The target was the EscG/YscG/SsaH family type III secretion system needle protein co-chaperone from Parashewanella.

Target sequence: MMESEDKRLLVEAAVAAGNHGLKKQAYAMIKVFPELILDEEDRKICTSVIYFALNEASKAVSELQSCNSEAAQALRVLFSGPISSQKQKEVLSNKLIAVRS

Starting minibinder sequence: MSELTLESAIREVEEVKEEYKRGRVTKERLRRLIDKLEKLSEKMGIKNKRYRRLIKRRIRLARSKLEEGGDFKAAVNLMEAIVSLMEIAKKEE

The predicted pose of the binder on its target:
């Protein structure tokens, strides 16, 4: 249904919204994920990254509780630590873009 | 002329969200707003080609959800996402 590139750009856009203080816009993006991202775990991972970009780490961790992939486990660890730089947010966006190997 | 602006589109999306919550939105109202968003996407001159392509695809999806599925909730949510993408795209310039 949705190309990998579009999914990646949606996540990148939502992170950019956080960086620009566009919180309402970031939430609007999450709201459409059920229509745009079919895989449930991918959807939860993208949603968690966006919550983290909005400085809502507890929501981010909560979103990942039912996820079992290596990416989700790494994100749970990262999101449970102290909130840090914008660079960590960029790294997280790139992890979501990573193709399954 | 001034009615085809991102600010007016955002306002109209908020209006239809409220109309939807109250069970008062019509298919024709949503169709006109989707048409307005399509025209706006062409007028805005968004520089980033990736954003332009994504916005066009989301507009097509919103129209499909409305016309093929009759899914007013999905259409309204997509329209909110579309104006949000437009805002983000302009901020990134």

All structures and binding changes described here were predicted by computation, and none was observed experimentally.

The first design carried L54R in binder helix 3, where the leucine lay against target D6, L9 and L10. For this variant, binding was expected to be far weaker than that of the starting sequence, which remained the working design. The arginine retained only target L9, probably because a charged side chain was ill suited to this leucine-rich surface.

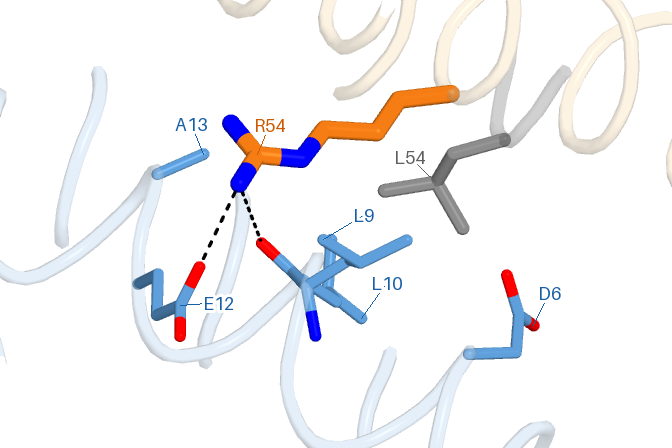
L54R beside target D6, L9 and L10, with the old side chain gray, the new one orange and target residues blue. Throughout, dashed lines are the polar contacts of just the one model drawn; the text counts only contacts that most of the models share.

The next design combined R58Y in helix 3 with I88L and K91Q in helix 4. R58 had touched target L36, I88 target A13, A17 and Q25, and K91 target H20 and L22. The mutant was predicted to bind more avidly and became the working design. Y58 extended to target L10 and V32, L88 exchanged target Q25 for A16 and L22, and Q91 kept the lysine's partners. Fuller nonpolar coverage plausibly helped, although no single substitution could be credited.

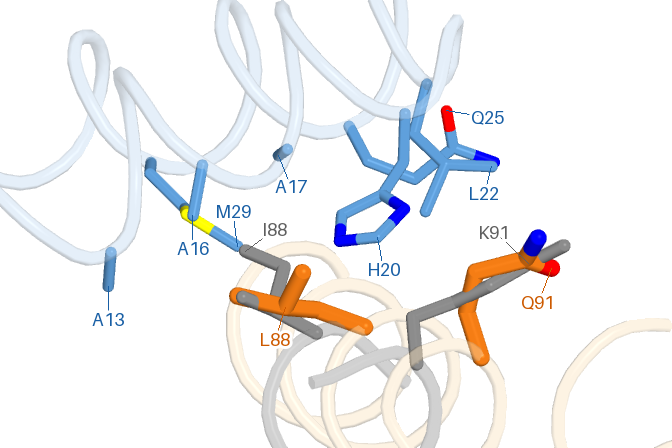
I88L and K91Q near target A13, A16, A17, H20 and L22.

L78F altered a helix 4 leucine that rested on target V32. Predicted affinity was raised, and the substitution was carried forward. The phenylalanine kept target V32 and added E35 and L36. Its broader ring apparently covered this patch well enough to outweigh contacts lost by neighbouring binder residues.

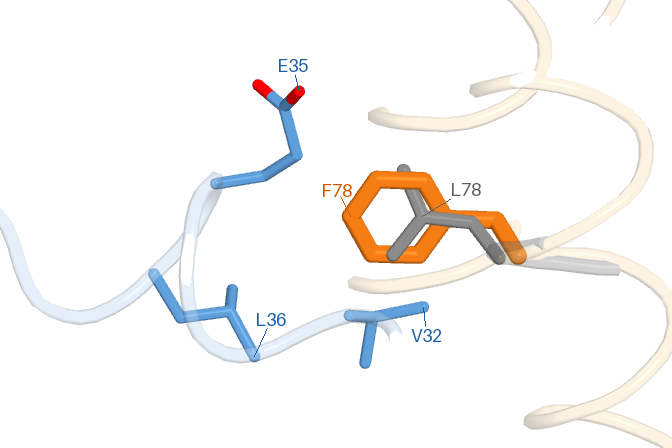
L78F with target V32, E35 and L36.

N77K, E80P and L85N were introduced together in helix 4. N77 had touched target K31, E80 had met target A28 and formed a salt bridge with K31, and L85 had covered target M29. Binding was expected to be weaker than the working design's, and the set was dropped. K77 paired with target E35, but P80 and N85 only grazed the target. Proline may have distorted the helix, and asparagine probably matched the methionine poorly.

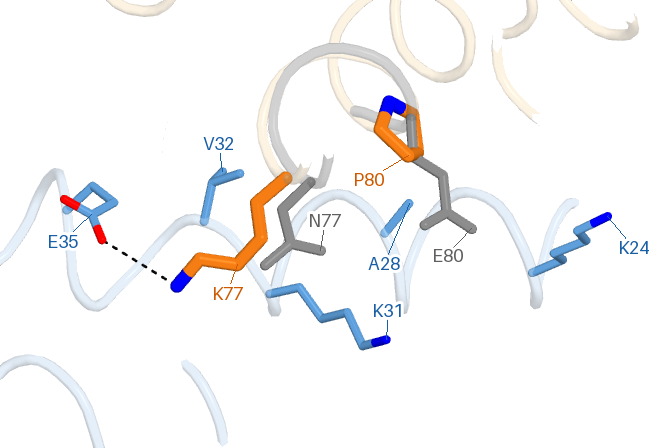
N77K and E80P near target A28, K31 and E35.

In helix 1, E14D shortened a glutamate that formed a salt bridge with target K24. The mutant was predicted to bind much as the working design did and was not retained. The aspartate made no lasting contact, suggesting that the ion pair had contributed little.

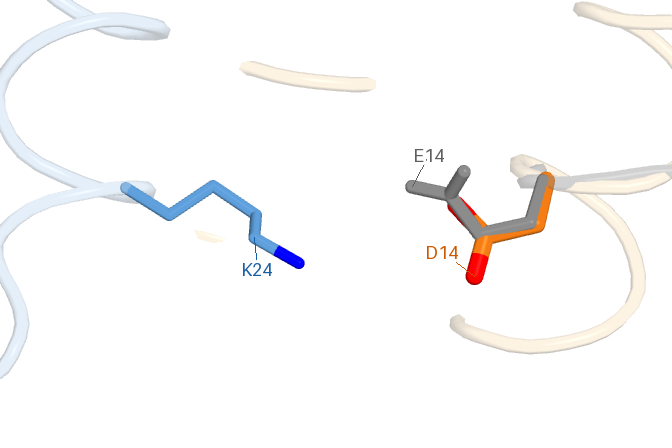
E14D and target K24.

Another design joined R57S and Y58M in helix 3 to F72L and Q91F in helix 4. R57 had paired with target D6, Y58 had lain on target V32 and L36, and Q91 had touched target H20, while F72 had no steady partner. Modelled affinity was raised, making this the working design. S57 hydrogen-bonded to target D6, M58 met target M2 and L10, and F91 lay against target H20 and L22. L72 stayed out of contact. The new hydrophobic pairings offered a likely explanation, but their shares could not be separated.

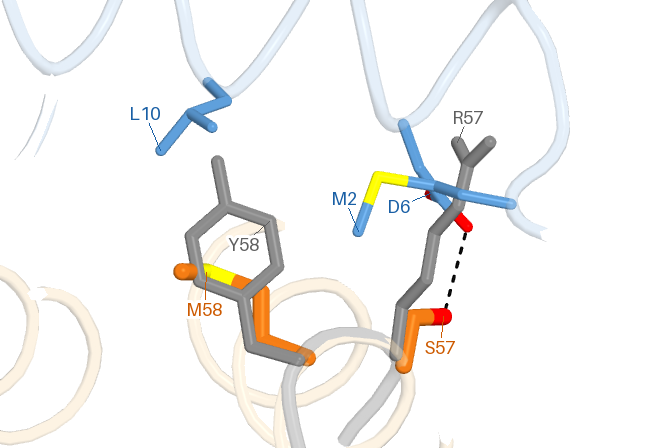
Y58M and R57S with target M2, D6 and L10, the old binder superimposed on the new pose.

Y51M, S57K and L61S all fell in helix 3. Y51 had brushed target L9, A13 and A16, S57 had bonded to target D6, and L61 had touched target M2. Expected binding was on par with the working design's, which stood. M51 had no stable contact and S61 scarcely reached target M2, whereas K57 formed a salt bridge with target D6. Either these positions were tolerant or gains and losses cancelled.

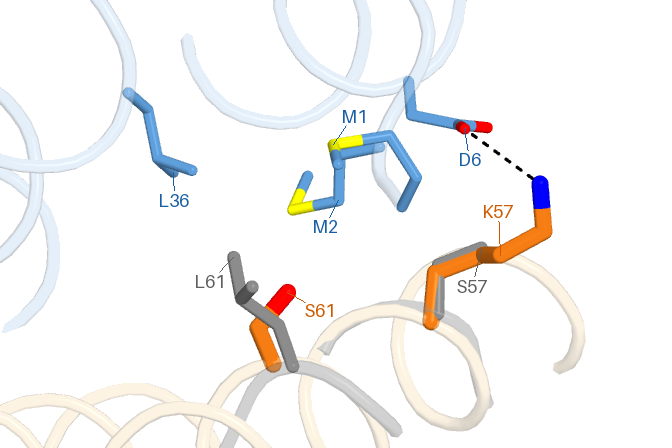
S57K and L61S near target M2 and D6.

E80D shortened the binder glutamate that contacted target A28 and K31. This mutant was predicted to bind about as avidly as the working design and was set aside. The aspartate kept target A28 but lost the salt bridge to K31, which therefore seemed dispensable.

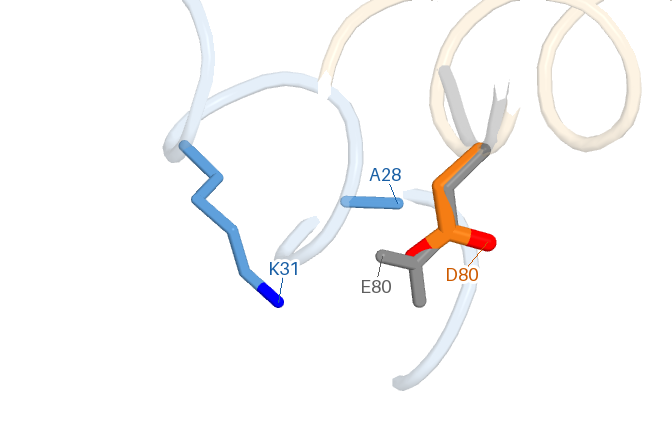
E80D with target A28 and K31.

L54M, F78D, E87L and F91L spanned both contacting helices. L54 had touched target D6, L9 and L10, and F78 target V32, E35 and L36. E87 had hydrogen-bonded to target Q25, and F91 had covered target H20 and L22. Predicted affinity was sharply lowered, and the design was rejected. M54 lost target D6, L87 lost the hydrogen bond, and L91 made only a glancing contact with target L22. D78 put a negative charge beside target E35 in place of a favourable ring, a likely though unisolated contributor.

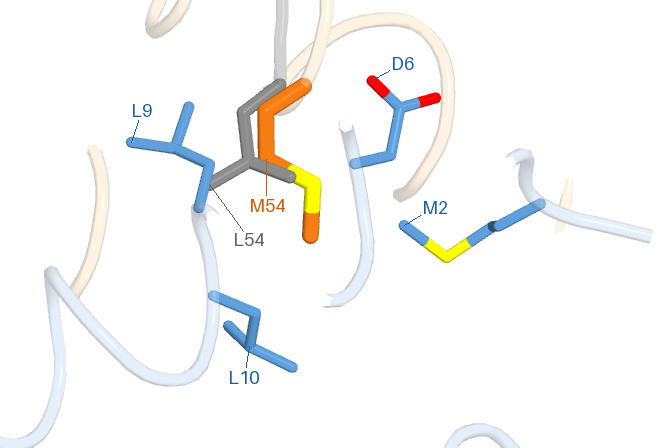
L54M with target D6, L9 and L10.

N77F, A81F, L85F and F91R replaced helix 4 residues that had touched, respectively, target K31, V32, M29 and the pair H20 and L22. Binding was expected to be far weaker, so the working design was kept. The complex could not be modelled with confidence, leaving no new contacts to interpret. The added rings may have crowded the helix against the target.

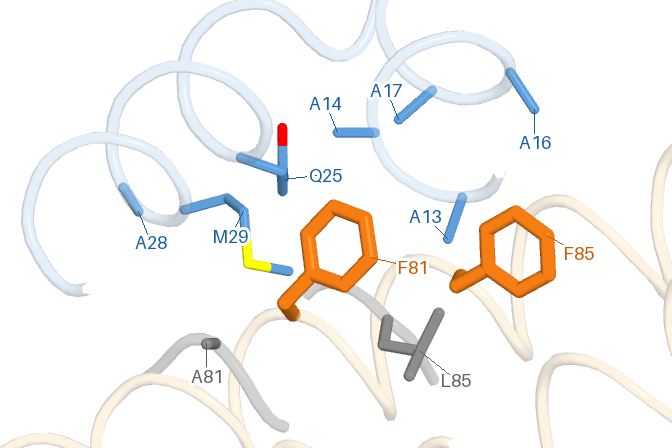
A81F and L85F near target A13, A28 and M29.

R53K exchanged a helix 3 arginine that formed a salt bridge with target D6. The mutant was predicted to bind essentially as the working design did and was not adopted. Lysine preserved the bridge, so either cation appeared to serve.

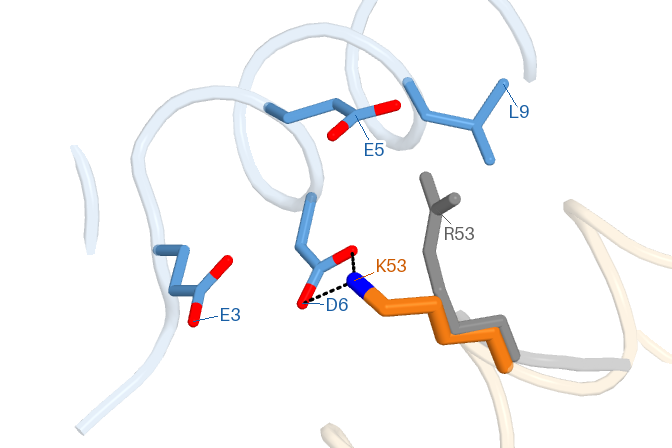
R53K near target E3, E5 and D6.

R50G, L61Q and A81R came next. Binder R50 had touched target L9 and paired with E12, L61 had met target M2, and A81 had faced target V32. Computed affinity was greatly lowered, and the substitutions were discarded. G50 and Q61 hardly reached the target, R81 pressed against target A28 and V32, and binder K65 lost its salt bridge to target E35. A bulky charge at position 81 may have displaced the binder, and glycine may have loosened helix 3.

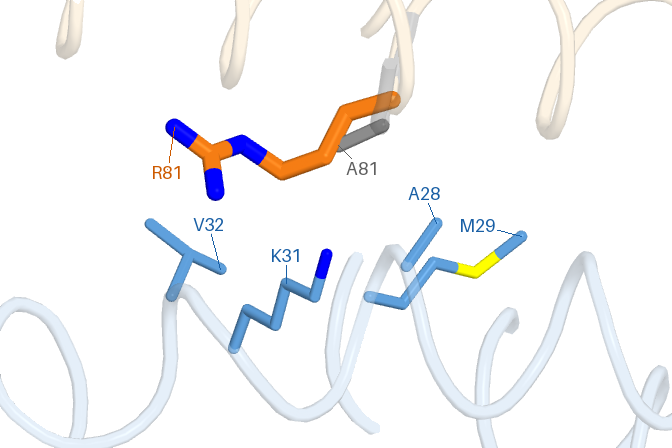
A81R with target A28, M29, K31 and V32.

Y51L, R53D and L88D formed the following design. Binder Y51 had made only light contacts, R53 had paired with target D6, and L88 had nestled among target A13, A16, A17 and M29. Expected binding was much weaker than the working design's, which was retained. L51 only skimmed target L9, D53 had no steady partner, and D88 left the nonpolar patch for target Q25. Both aspartates looked mismatched, one facing an acidic stretch and the other a hydrophobic surface.

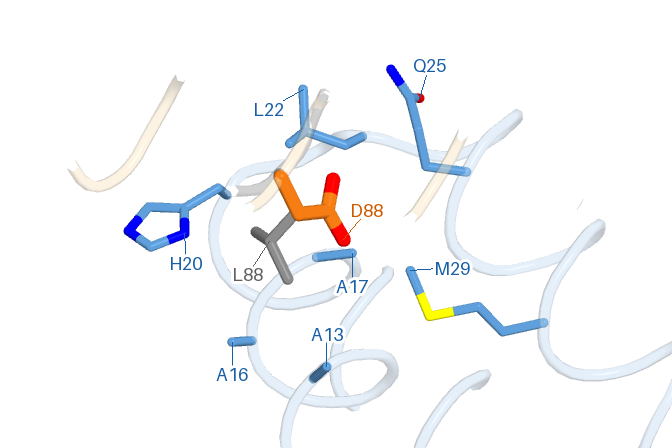
L88D near target A13, A16, A17, Q25 and M29.

L88F enlarged the same binder leucine, which had contacted the target alanines and M29. The mutant was predicted to bind about as well as the working design and was not carried forward. The ring kept the alanines and traded target M29 for L22, while binder E92 lost its hold on target H20. The site seemed to accept more nonpolar bulk without net benefit.

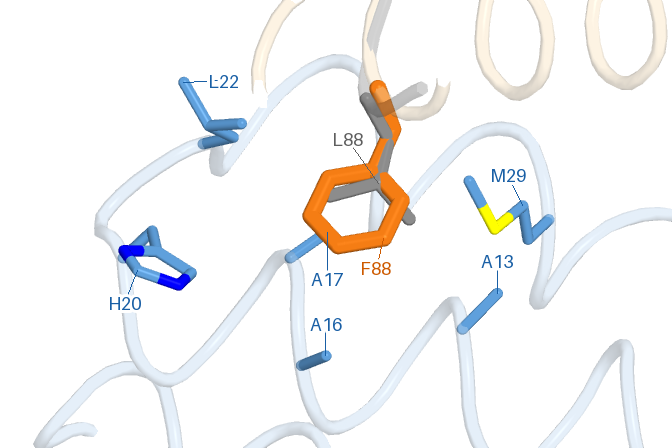
L88F with target A13, A16, A17, L22 and M29.

R50Y replaced the binder arginine that touched target L9 and paired with E12. Predicted affinity was neither appreciably raised nor lowered, and the arginine stayed. Tyrosine kept target L9 without the salt bridge, and binder R53 gained contacts with target E3 and E5, perhaps in compensation.

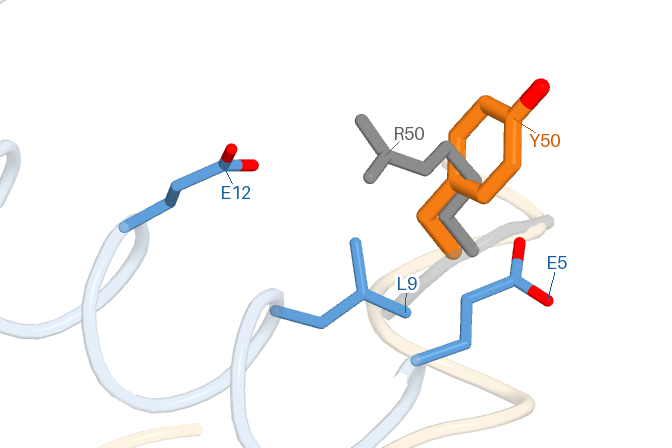
R50Y with target E5, L9 and E12.

L54F, E87D, L88F and E92Q were then combined. L54 had lain on target D6, L9 and L10, and L88 on the target alanines and M29, while E87 and E92 had hydrogen-bonded to target Q25 and H20, respectively. Binding was expected to be far weaker, and the design was dropped. F54 kept the leucine's partners and D87 kept its bond, but F88 shifted off target A13 and Q92 disengaged. Binder S57 and M58 also lost target D6 and L10, respectively. Since L88F alone was tolerated, crowding by F54 was one possibility, but the contacts did not settle the cause.

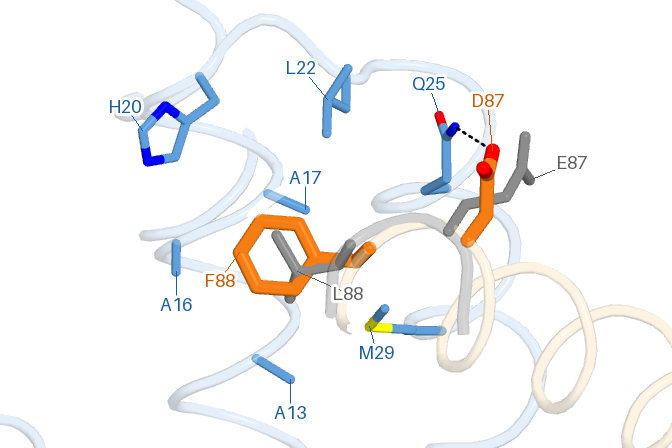
L88F and E87D near target A16, A17, H20, L22 and Q25.

A further design brought together R50Y, N77E, E87H and L88F. The old residues had touched, in order, target L9 and E12, K31, Q25, and the alanines with M29. The mutant was predicted to bind about as avidly as the working design, which remained in place. Y50 and E77 made only faint contacts, H87 touched target Q25 without a hydrogen bond, and F88 kept the alanines. Binder E92 again lost target H20, suggesting that these polar contacts were not essential.

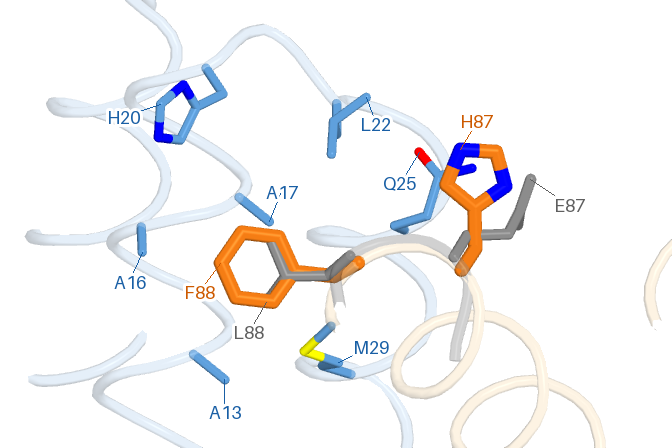
L88F and E87H near target A13, A16, A17 and Q25.

A81H enlarged the helix 4 alanine facing target V32. Predicted affinity was lowered, and the alanine was kept. Histidine additionally reached target L10 and M29, but binder L54 lost target D6. As the designs with phenylalanine or arginine here had also fared worse, the position probably had little room to spare, and the polar ring suited its hydrophobic neighbours poorly.

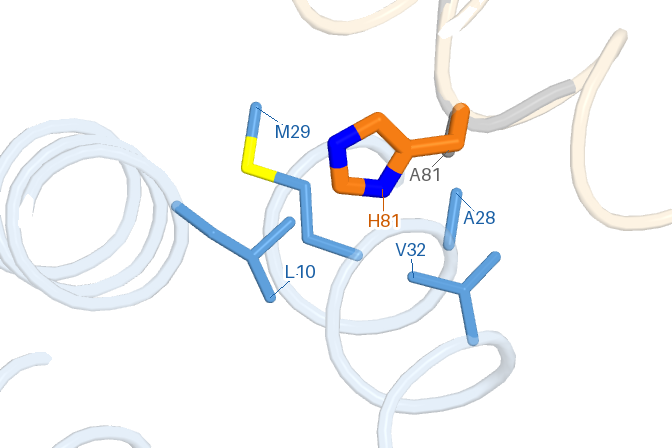
A81H with target L10, A28, M29 and V32.

The best design overall carried R57S, R58M, F72L, L78F, I88L and K91F relative to the starting sequence. Its interface was modelled with confidence, and it was predicted to bind far more strongly than the starting binder.

Final sequence: MSELTLESAIREVEEVKEEYKRGRVTKERLRRLIDKLEKLSEKMGIKNKRYRRLIKSMIRLARSKLEEGGDLKAAVNFMEAIVSLMELAKFEE

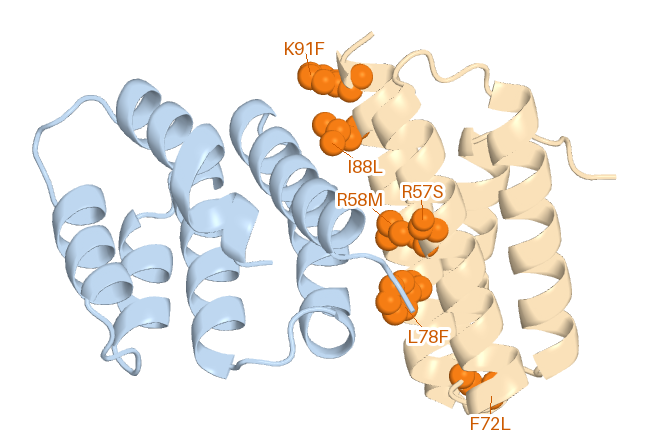
The final complex, with the target pale blue, the binder pale orange and side chains differing from the start shown as orange spheres.

The predictions favoured a largely nonpolar face on binder helices 3 and 4. Single substitutions supported leucine at 54 against target L9 and L10, phenylalanine at 78 over target V32, E35 and L36, and a small alanine at 81. Position 88 accepted leucine or phenylalanine against the target alanines. M58, L85 and F91 completed this face, with support only from combined changes. Polar contacts were more forgiving: lysine served at 53, and the salt bridges from 14, 50 and 80 could each be lost at little predicted cost. The predictions disfavoured arginine at 54 and bulk at 81 and, less conclusively, aspartate at 53, 78 or 88, asparagine at 85, and proline or glycine within the contacting helices.